Interviewer: What surface does the binder cover on this target, a DNA polymerase IV (Family X)-like protein from Herpetosiphon?

Designer: A stretch of helices and loops rich in arginine, with hydrophobic patches among the charges.

Interviewer: The target sequence is: MNNRAIAQILFNIATLLKRQNANPYRVRRYREVARAILRLRHSLTERALAGKALGINKLGASLTRKITVLAAQGQLDFYDDLCALLPPSQQRLLKIAGIGPILAERISQELGDVELATLLREAAYQRLTAIWGVGPQRADLIVSNMFPDDPPPPANAAHSARKSNIIYTQPTLWEYGQKAA

The starting design, a 69-residue minibinder, is: RRRRLTADDAFLFFLAGDEEGFKAALADIIAGDDEDEKRFLLSLAAEDDDFRSAIDDADEVFRRWLRRR

Modelled complex:
Amino acid sequence: MNNRAIAQILFNIATLLKRQNANPYRVRRYREVARAILRLRHSLTERALAGKALGINKLGASLTRKITVLAAQGQLDFYDDLCALLPPSQQRLLKIAGIGPILAERISQELGDVELATLLREAAYQRLTAIWGVGPQRADLIVSNMFPDDPPPPANAAHSARKSNIIYTQPTLWEYGQKAA
Amino acid sequence: RRRRLTADDAFLFFLAGDEEGFKAALADIIAGDDEDEKRFLLSLAAEDDDFRSAIDDADEVFRRWLRRR
Repeated sequence: MNNRAIAQILFNIATLLKRQNANPYRVRRYREVARAILRLRHSLTERALAGKALGINKLGASLTRKITVLAAQGQLDFYDDLCALLPPSQQRLLKIAGIGPILAERISQELGDVELATLLREAAYQRLTAIWGVGPQRADLIVSNMFPDDPPPPANAAHSARKSNIIYTQPTLWEYGQKAA
Repeated sequence: RRRRLTADDAFLFFLAGDEEGFKAALADIIAGDDEDEKRFLLSLAAEDDDFRSAIDDADEVFRRWLRRR
């Protein structure tokens, strides 16, 4: 699991805890640590697997354990338990890079809990682009993750060239910040 | 009645190069009444020059809002 994916999970935890009226210091702590992770120059997964210190300043024992588990195992029971309180449609959406709890809720409310999987690919795309905060790039990403066995229709070279502007925002979203941040 | 996008969303959209999501998150934060959220957005902009520049470039409304804060 790369640093950006770990950071997104911590941001998601903060948002879900805030919905449960958790202590504001706890919510802020998750957000601050997630931001710090995005600026690291080293891989947390590499350090966790090597048994090395994570290299995050002022990290408490609880967050150190959670981040080590996420980095080494790619899964955290605490996060899974928080997500389990959400409708299944939102749980699936949260697995998509760049889709946080707010967008997952908006998409679920627009499409209903079960309707996304029953829509034709193009109809799903059109419904998604109507949602505030979901543009063409995000809609393409969601559709690609929801319909993995139904790739976009093949296009001639001209059509593929026009879609190249979308590709750099879809498949590499979470790897971008790990290199430069 | 939908929940507003957060400063976390804005930052993740910025890192992803998702301009429409970024602008939507900024608009939600600025239009909202959550001062803790606005303060967190400002702290991100103070710590990340590229993020601050992205806010400045996104829309004149956001640029003016940032200057006033």

What evidence do we have?

Designer: Structures and binding outcomes alike are computed by a model, and none is measured.

Interviewer: Does changing binder Ala24 to Ser give better affinity than the start?

Designer: No, predicted affinity is about equal, so the start remains the working design. Ala24, in helix 2, rests against target Trp132. With serine the binder sits differently, and this position has no steady partner.

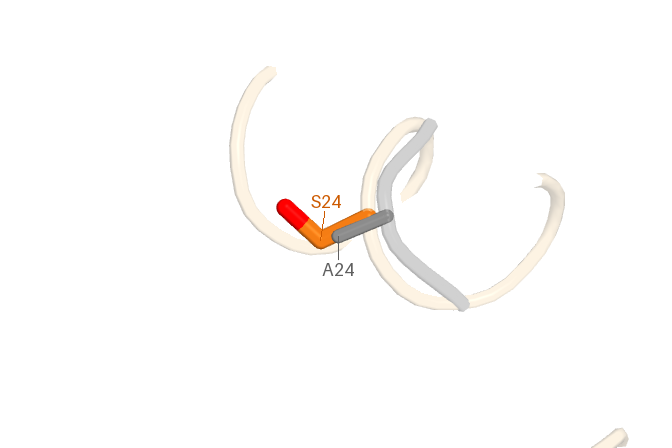
Ala24 to Ser, with the old side chain gray and the new one orange; target residues, blue in close-ups, are too distant to appear. Throughout, dashed lines are the polar contacts of just the one model drawn; only those that persist from model to model count as bonds in the text.

Interviewer: After Ser43 to Tyr, does the binder bind more or less avidly?

Designer: Apparently neither; modelled binding looks unchanged. Ser43, in helix 3, hydrogen-bonds to target Arg35, while tyrosine meets target Tyr176 in a different pose. Serine stays.

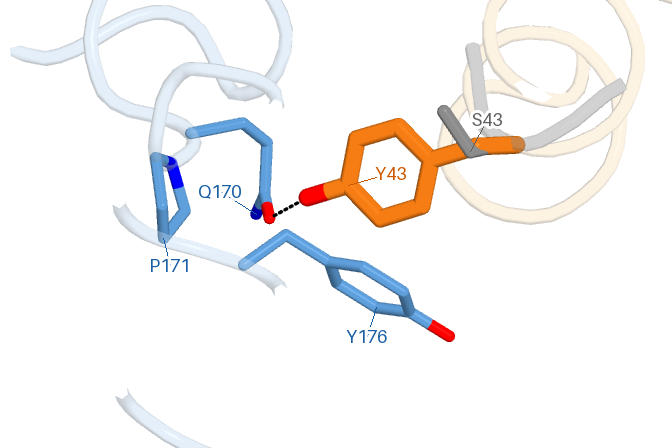
Ser43 to Tyr, with target Gln170, Pro171 and Tyr176.

Interviewer: What is your best estimate of how Leu44 to Ala affects binding?

Designer: It preserves it, by this prediction. Leu44, in helix 3, lies against target Arg35. The mutant binds in another arrangement, where alanine only grazes target Leu173. Leucine stays.

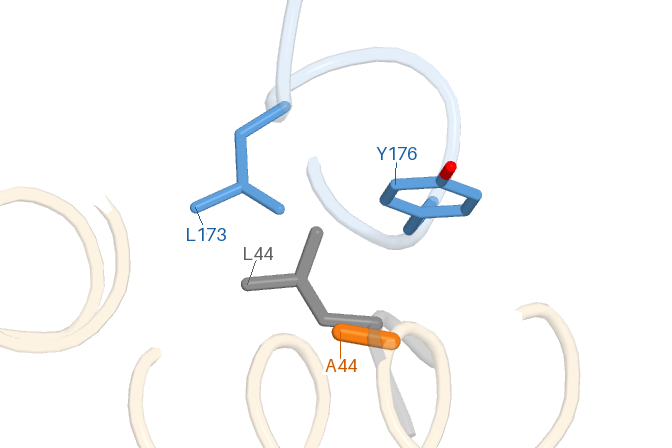
Leu44 to Ala, with target Leu173 and Tyr176.

Interviewer: Does the Arg1 to Met mutant bind more tightly than the working design?

Designer: Yes, it is predicted to bind far more tightly, and it becomes the working design. Neither residue touches the target steadily from the start of the opening loop, so contacts don't explain the gain. Shedding a positive charge may help against so basic a surface.

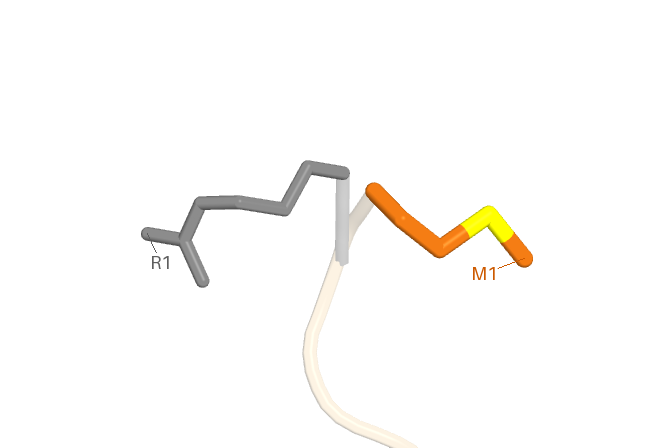
Arg1 to Met, with no target residue close enough to draw.

Interviewer: Is Ala24 to Met harmful or helpful?

Designer: Very harmful, the model suggests, so alanine stays. Where alanine fits against target Trp132, methionine leaves the binder without a reliable placement. Since serine is tolerated, I infer that this position needs something small.

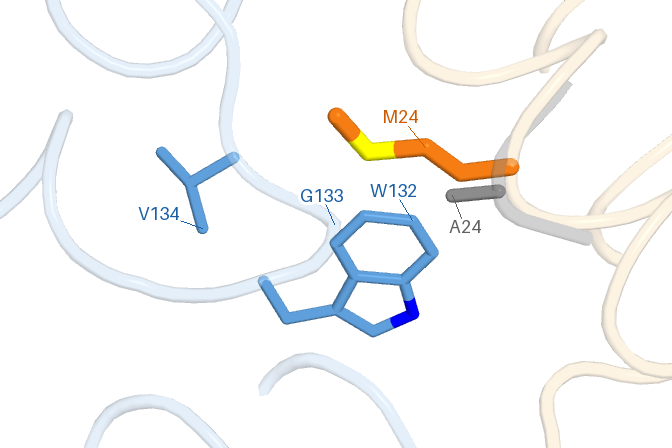
Ala24 to Met, with target Trp132, Gly133 and Val134.

Interviewer: Imagine the working design with only Leu5 changed to Ile. How would its affinity compare?

Designer: Expected affinity is far lower, and the change is dropped. Leu5 reaches from the opening loop to target Ile102, Leu103 and Arg106, whereas the mutant has no convincing bound structure. Isoleucine is also hydrophobic but branches nearer the backbone, so shape probably matters.

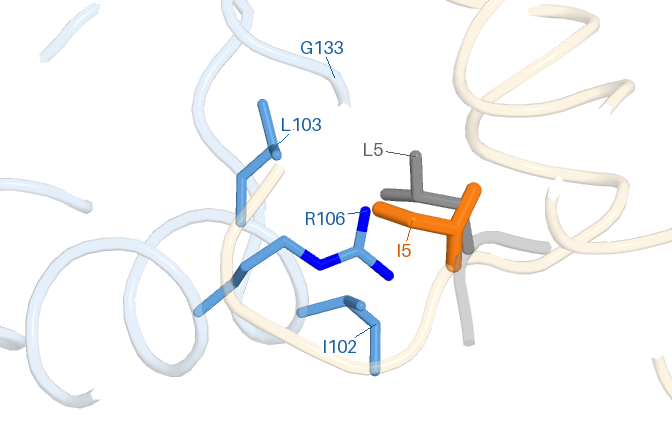
Leu5 to Ile, with target Ile102, Leu103, Arg106 and Gly133.

Interviewer: Does Glu47 to Phe give better affinity?

Designer: No, poorer predicted affinity, so glutamate stays. From helix 3 it forms salt bridges with target Arg35 and Arg39. Phenylalanine lies against both and makes a backbone hydrogen bond to Arg39, which apparently cannot replace the charge pairing. The pose shifts too, trading contacts elsewhere.

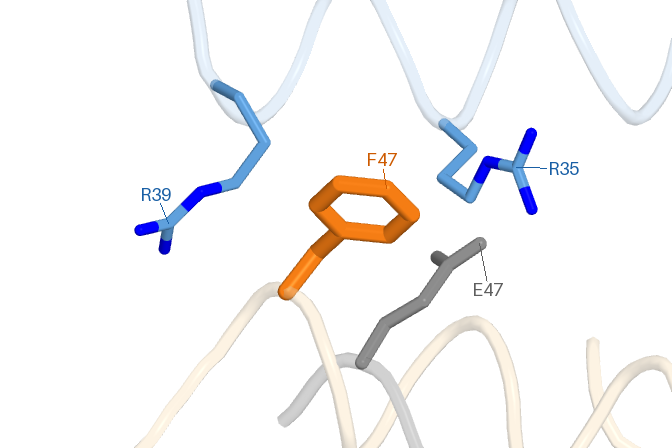
Glu47 to Phe, with target Arg35 and Arg39.

Interviewer: After Arg3 to Gln, does it bind more or less avidly?

Designer: Far less avidly, by prediction, so arginine stays. In the opening loop, Arg3 forms a salt bridge with target Glu105 and a backbone hydrogen bond to target Arg106. It also touches target Ile102 and, despite their like charge, Arg19. With glutamine the model cannot place the binder confidently, perhaps because a neutral side chain forms no salt bridge here.

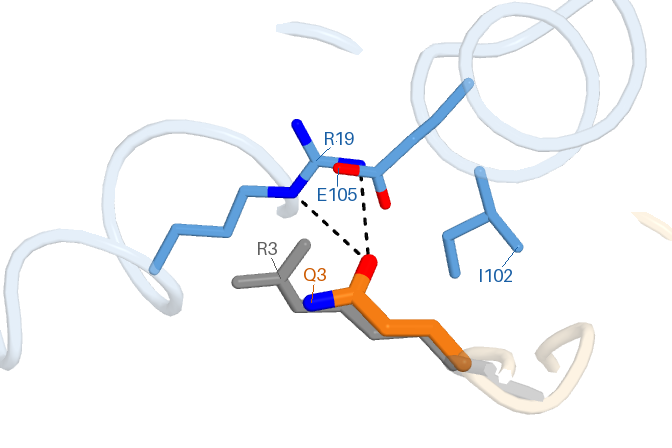
Arg3 to Gln, with target Arg19, Ile102 and Glu105.

Interviewer: Would you estimate that Arg3 to Glu strengthens, weakens or preserves binding?

Designer: Weakens, by this prediction, though less than glutamine does, and it isn't kept. Glutamate retains the contacts with target Ile102 and Arg106 in a shifted pose. It pairs with target Arg19 but sits near the negative target Glu105, so either charge meets both attraction and repulsion.

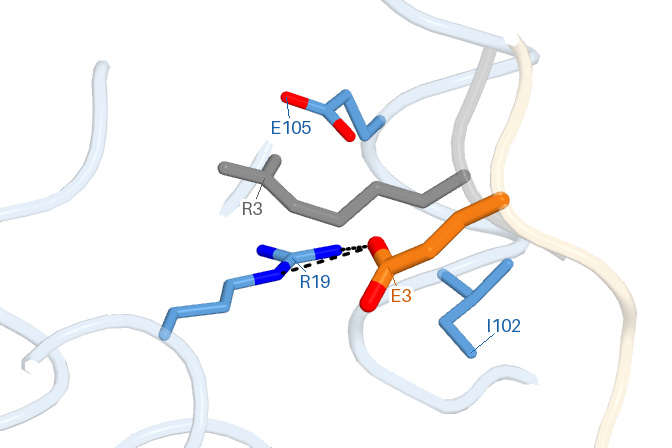
Arg3 to Glu, with target Arg19, Ile102 and Glu105.

Interviewer: Does the Phe13 to Leu mutant bind more tightly?

Designer: Yes, modelled binding is tighter, and Leu13 joins Met1 in the working design. This helix 1 position still touches target Leu103 and Arg138, and now Gly98 too. As the pose shifts, binder Asp18 gains a hydrogen bond to the backbone of target Arg138, and binder Ala24 a backbone hydrogen bond to target Trp132, though binder Glu20 leaves target Gly135. The smaller side chain may let the binder settle more snugly.

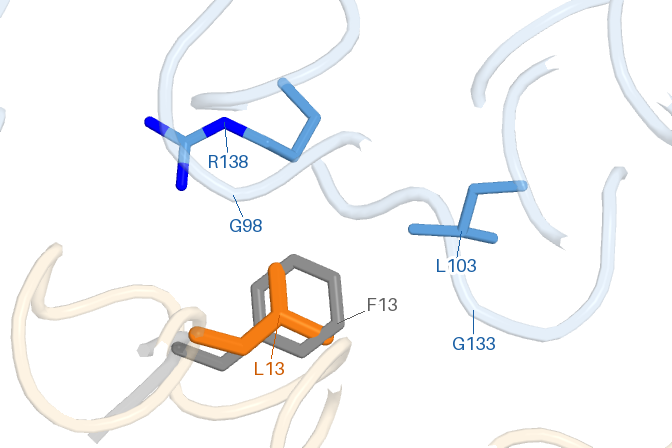
Phe13 to Leu, with target Gly98, Leu103, Gly133 and Arg138.

Interviewer: Is Val61 to Glu harmful or helpful?

Designer: Harmful, according to the model, so valine stays. Neither residue has a steady target contact from helix 5, yet the pose shifts, and binder Leu13 and Asp18 lose contacts with target Arg138. The effect seems indirect.

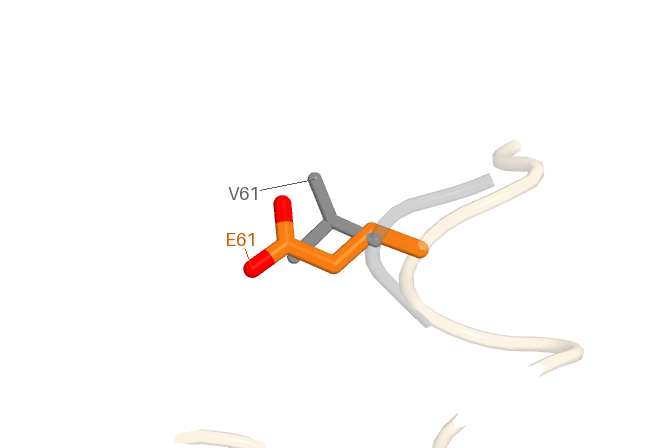
Val61 to Glu, with no target residue close enough to draw.

Interviewer: Imagine a version differing only by Asp28 to Leu. How would its affinity compare?

Designer: Computed affinity is far lower, so aspartate stays. From helix 2 it forms a salt bridge with target Arg106 and a hydrogen bond to target Trp132. Leucine touches target Trp132 and Ala180, but its side chain can make neither polar bond, which probably explains the loss. Binder Ala24 and Ala27 also lose contacts with that tryptophan.

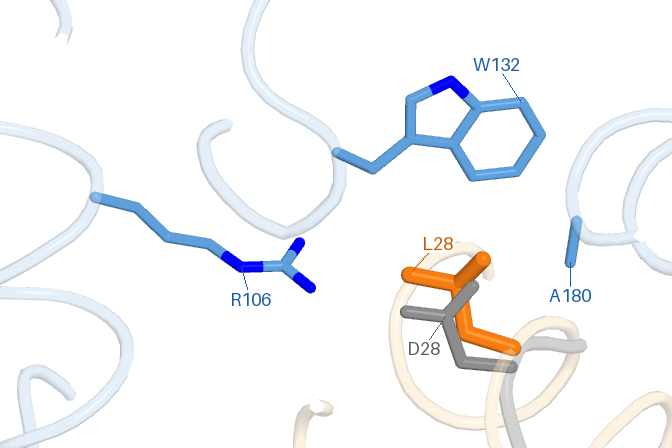
Asp28 to Leu, with target Arg106, Trp132 and Ala180.

Interviewer: Does Asp8 to Ile give better affinity?

Designer: No, much poorer predicted affinity, and it is discarded. Asp8, in helix 1, rests on target Phe11 and forms a salt bridge with target Arg31. With isoleucine no trustworthy pose emerges, suggesting that hydrophobic bulk cannot stand in for the charge.

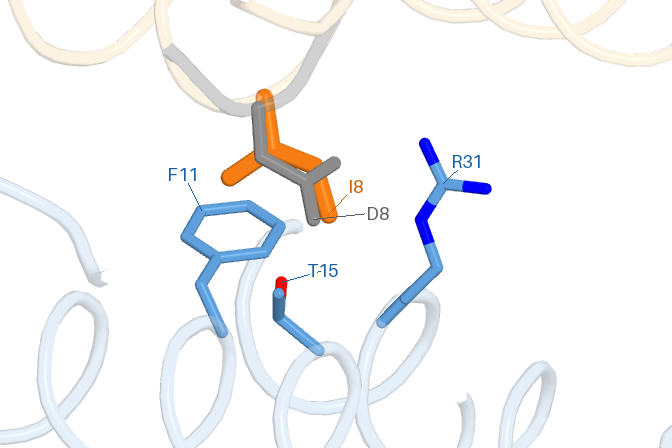
Asp8 to Ile, with target Phe11, Thr15 and Arg31.

Interviewer: After Leu15 to Glu, is binding more or less avid?

Designer: Less avid, it seems from the model, so leucine stays. In helix 1 it touches target Arg4 and Leu38, with a backbone hydrogen bond to that arginine. The mutant docks differently, with glutamate against target Gly100, Ile102 and Leu103 and hydrogen bonds involving target Gly100 and Arg106. The original spot may prefer a hydrophobic residue despite the nearby arginine.

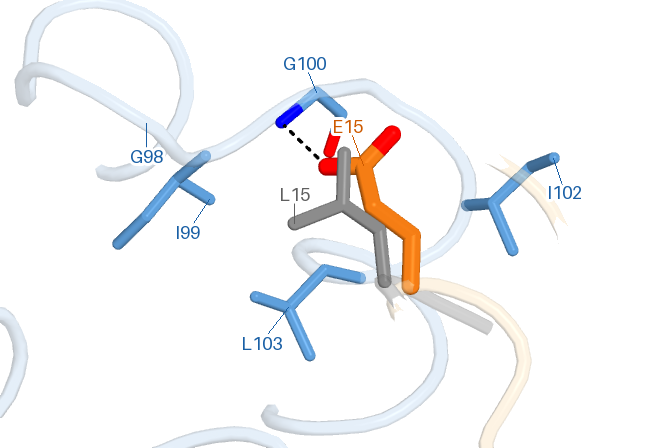
Leu15 to Glu, with target Gly100, Ile102 and Leu103.

Interviewer: Your best estimate for Asp8 to Glu: does it strengthen, weaken or preserve binding?

Designer: Strengthens, by this prediction, and Glu8 enters the working design. It keeps the contact with target Phe11 and the salt bridge with target Arg31. Longer reach may ease that pairing, but the contacts don't explain the gain. Some even disappear, including the salt bridge from binder Asp34 to target Lys18.

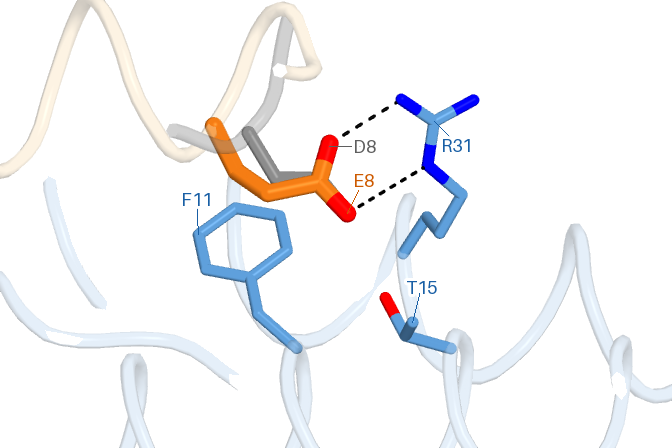
Asp8 to Glu, with target Phe11, Thr15 and Arg31.

Interviewer: On this working design, does Arg3 to Glu give tighter binding?

Designer: No, predicted binding is essentially unchanged, and arginine stays. Glutamate again swaps the salt bridge from target Glu105 to target Arg19, while binder Leu15, Asp18 and Asp28 lose hydrogen bonds. The same change is harmful before Leu13 and Glu8 arrive, so its cost seems to depend on context.

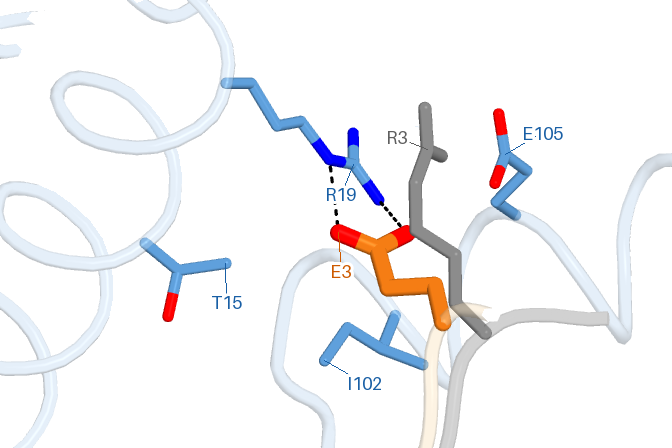
Arg3 to Glu, with target Thr15, Arg19, Ile102 and Glu105.

Interviewer: Is Leu44 to Gln harmful or helpful?

Designer: Neither, the model suggests, so leucine stays. Its contact with target Arg35 goes, and glutamine finds no lasting partner. As with alanine, the binder adopts another pose, so the tie doesn't show that leucine is dispensable in the original one.

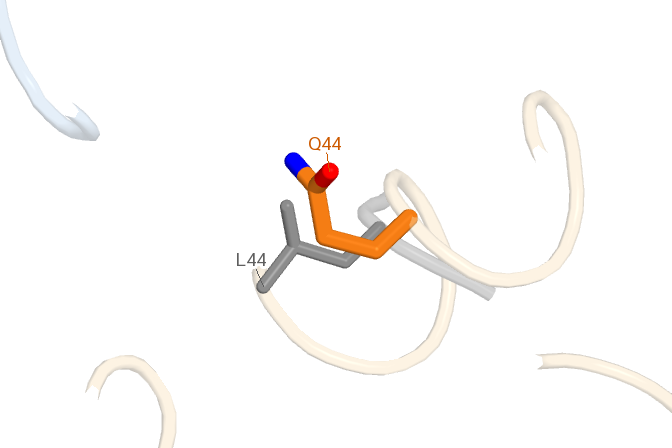
Leu44 to Gln, with no target residue close enough to draw.

Interviewer: Which design comes out best overall?

Designer: The one carrying Arg1 to Met, Phe13 to Leu and Asp8 to Glu. It is predicted to bind far better than the start, with a confidently modelled interface.

Its sequence is: MRRRLTAEDAFLLFLAGDEEGFKAALADIIAGDDEDEKRFLLSLAAEDDDFRSAIDDADEVFRRWLRRR

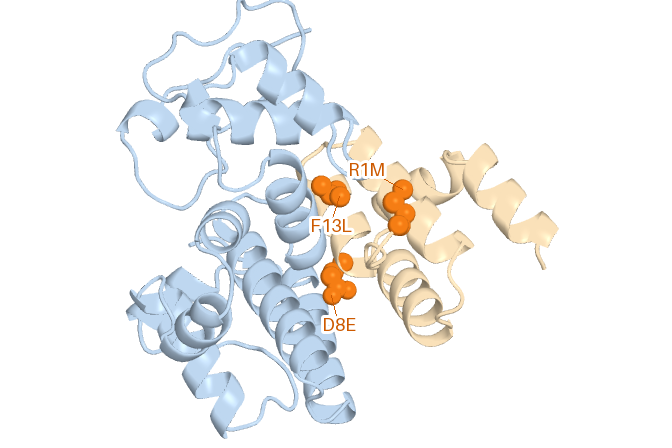
The final complex, with the target pale blue, the binder pale orange, and binder Met1, Glu8 and Leu13 as orange spheres.

Interviewer: So what does this target want from a binder?

Designer: The predictions favor acids facing its arginines: binder Glu8 at target Arg31, Asp28 at target Arg106, and Glu47 at target Arg35 and Arg39. Among the hydrophobic contacts, they favor leucines at binder positions 5 and 13 around target Leu103, leucine at 15 beside target Arg4, and a small residue at 24 against target Trp132. Binder position 3 appears to want a charge, most dependably arginine, while position 1 does better with methionine than arginine.

They argue against making those acids hydrophobic, putting bulk at 24 or using isoleucine at 5. Nor do they favor adding acid indiscriminately: glutamate at binder position 15 or 61 weakens predicted binding, even against this arginine-rich surface.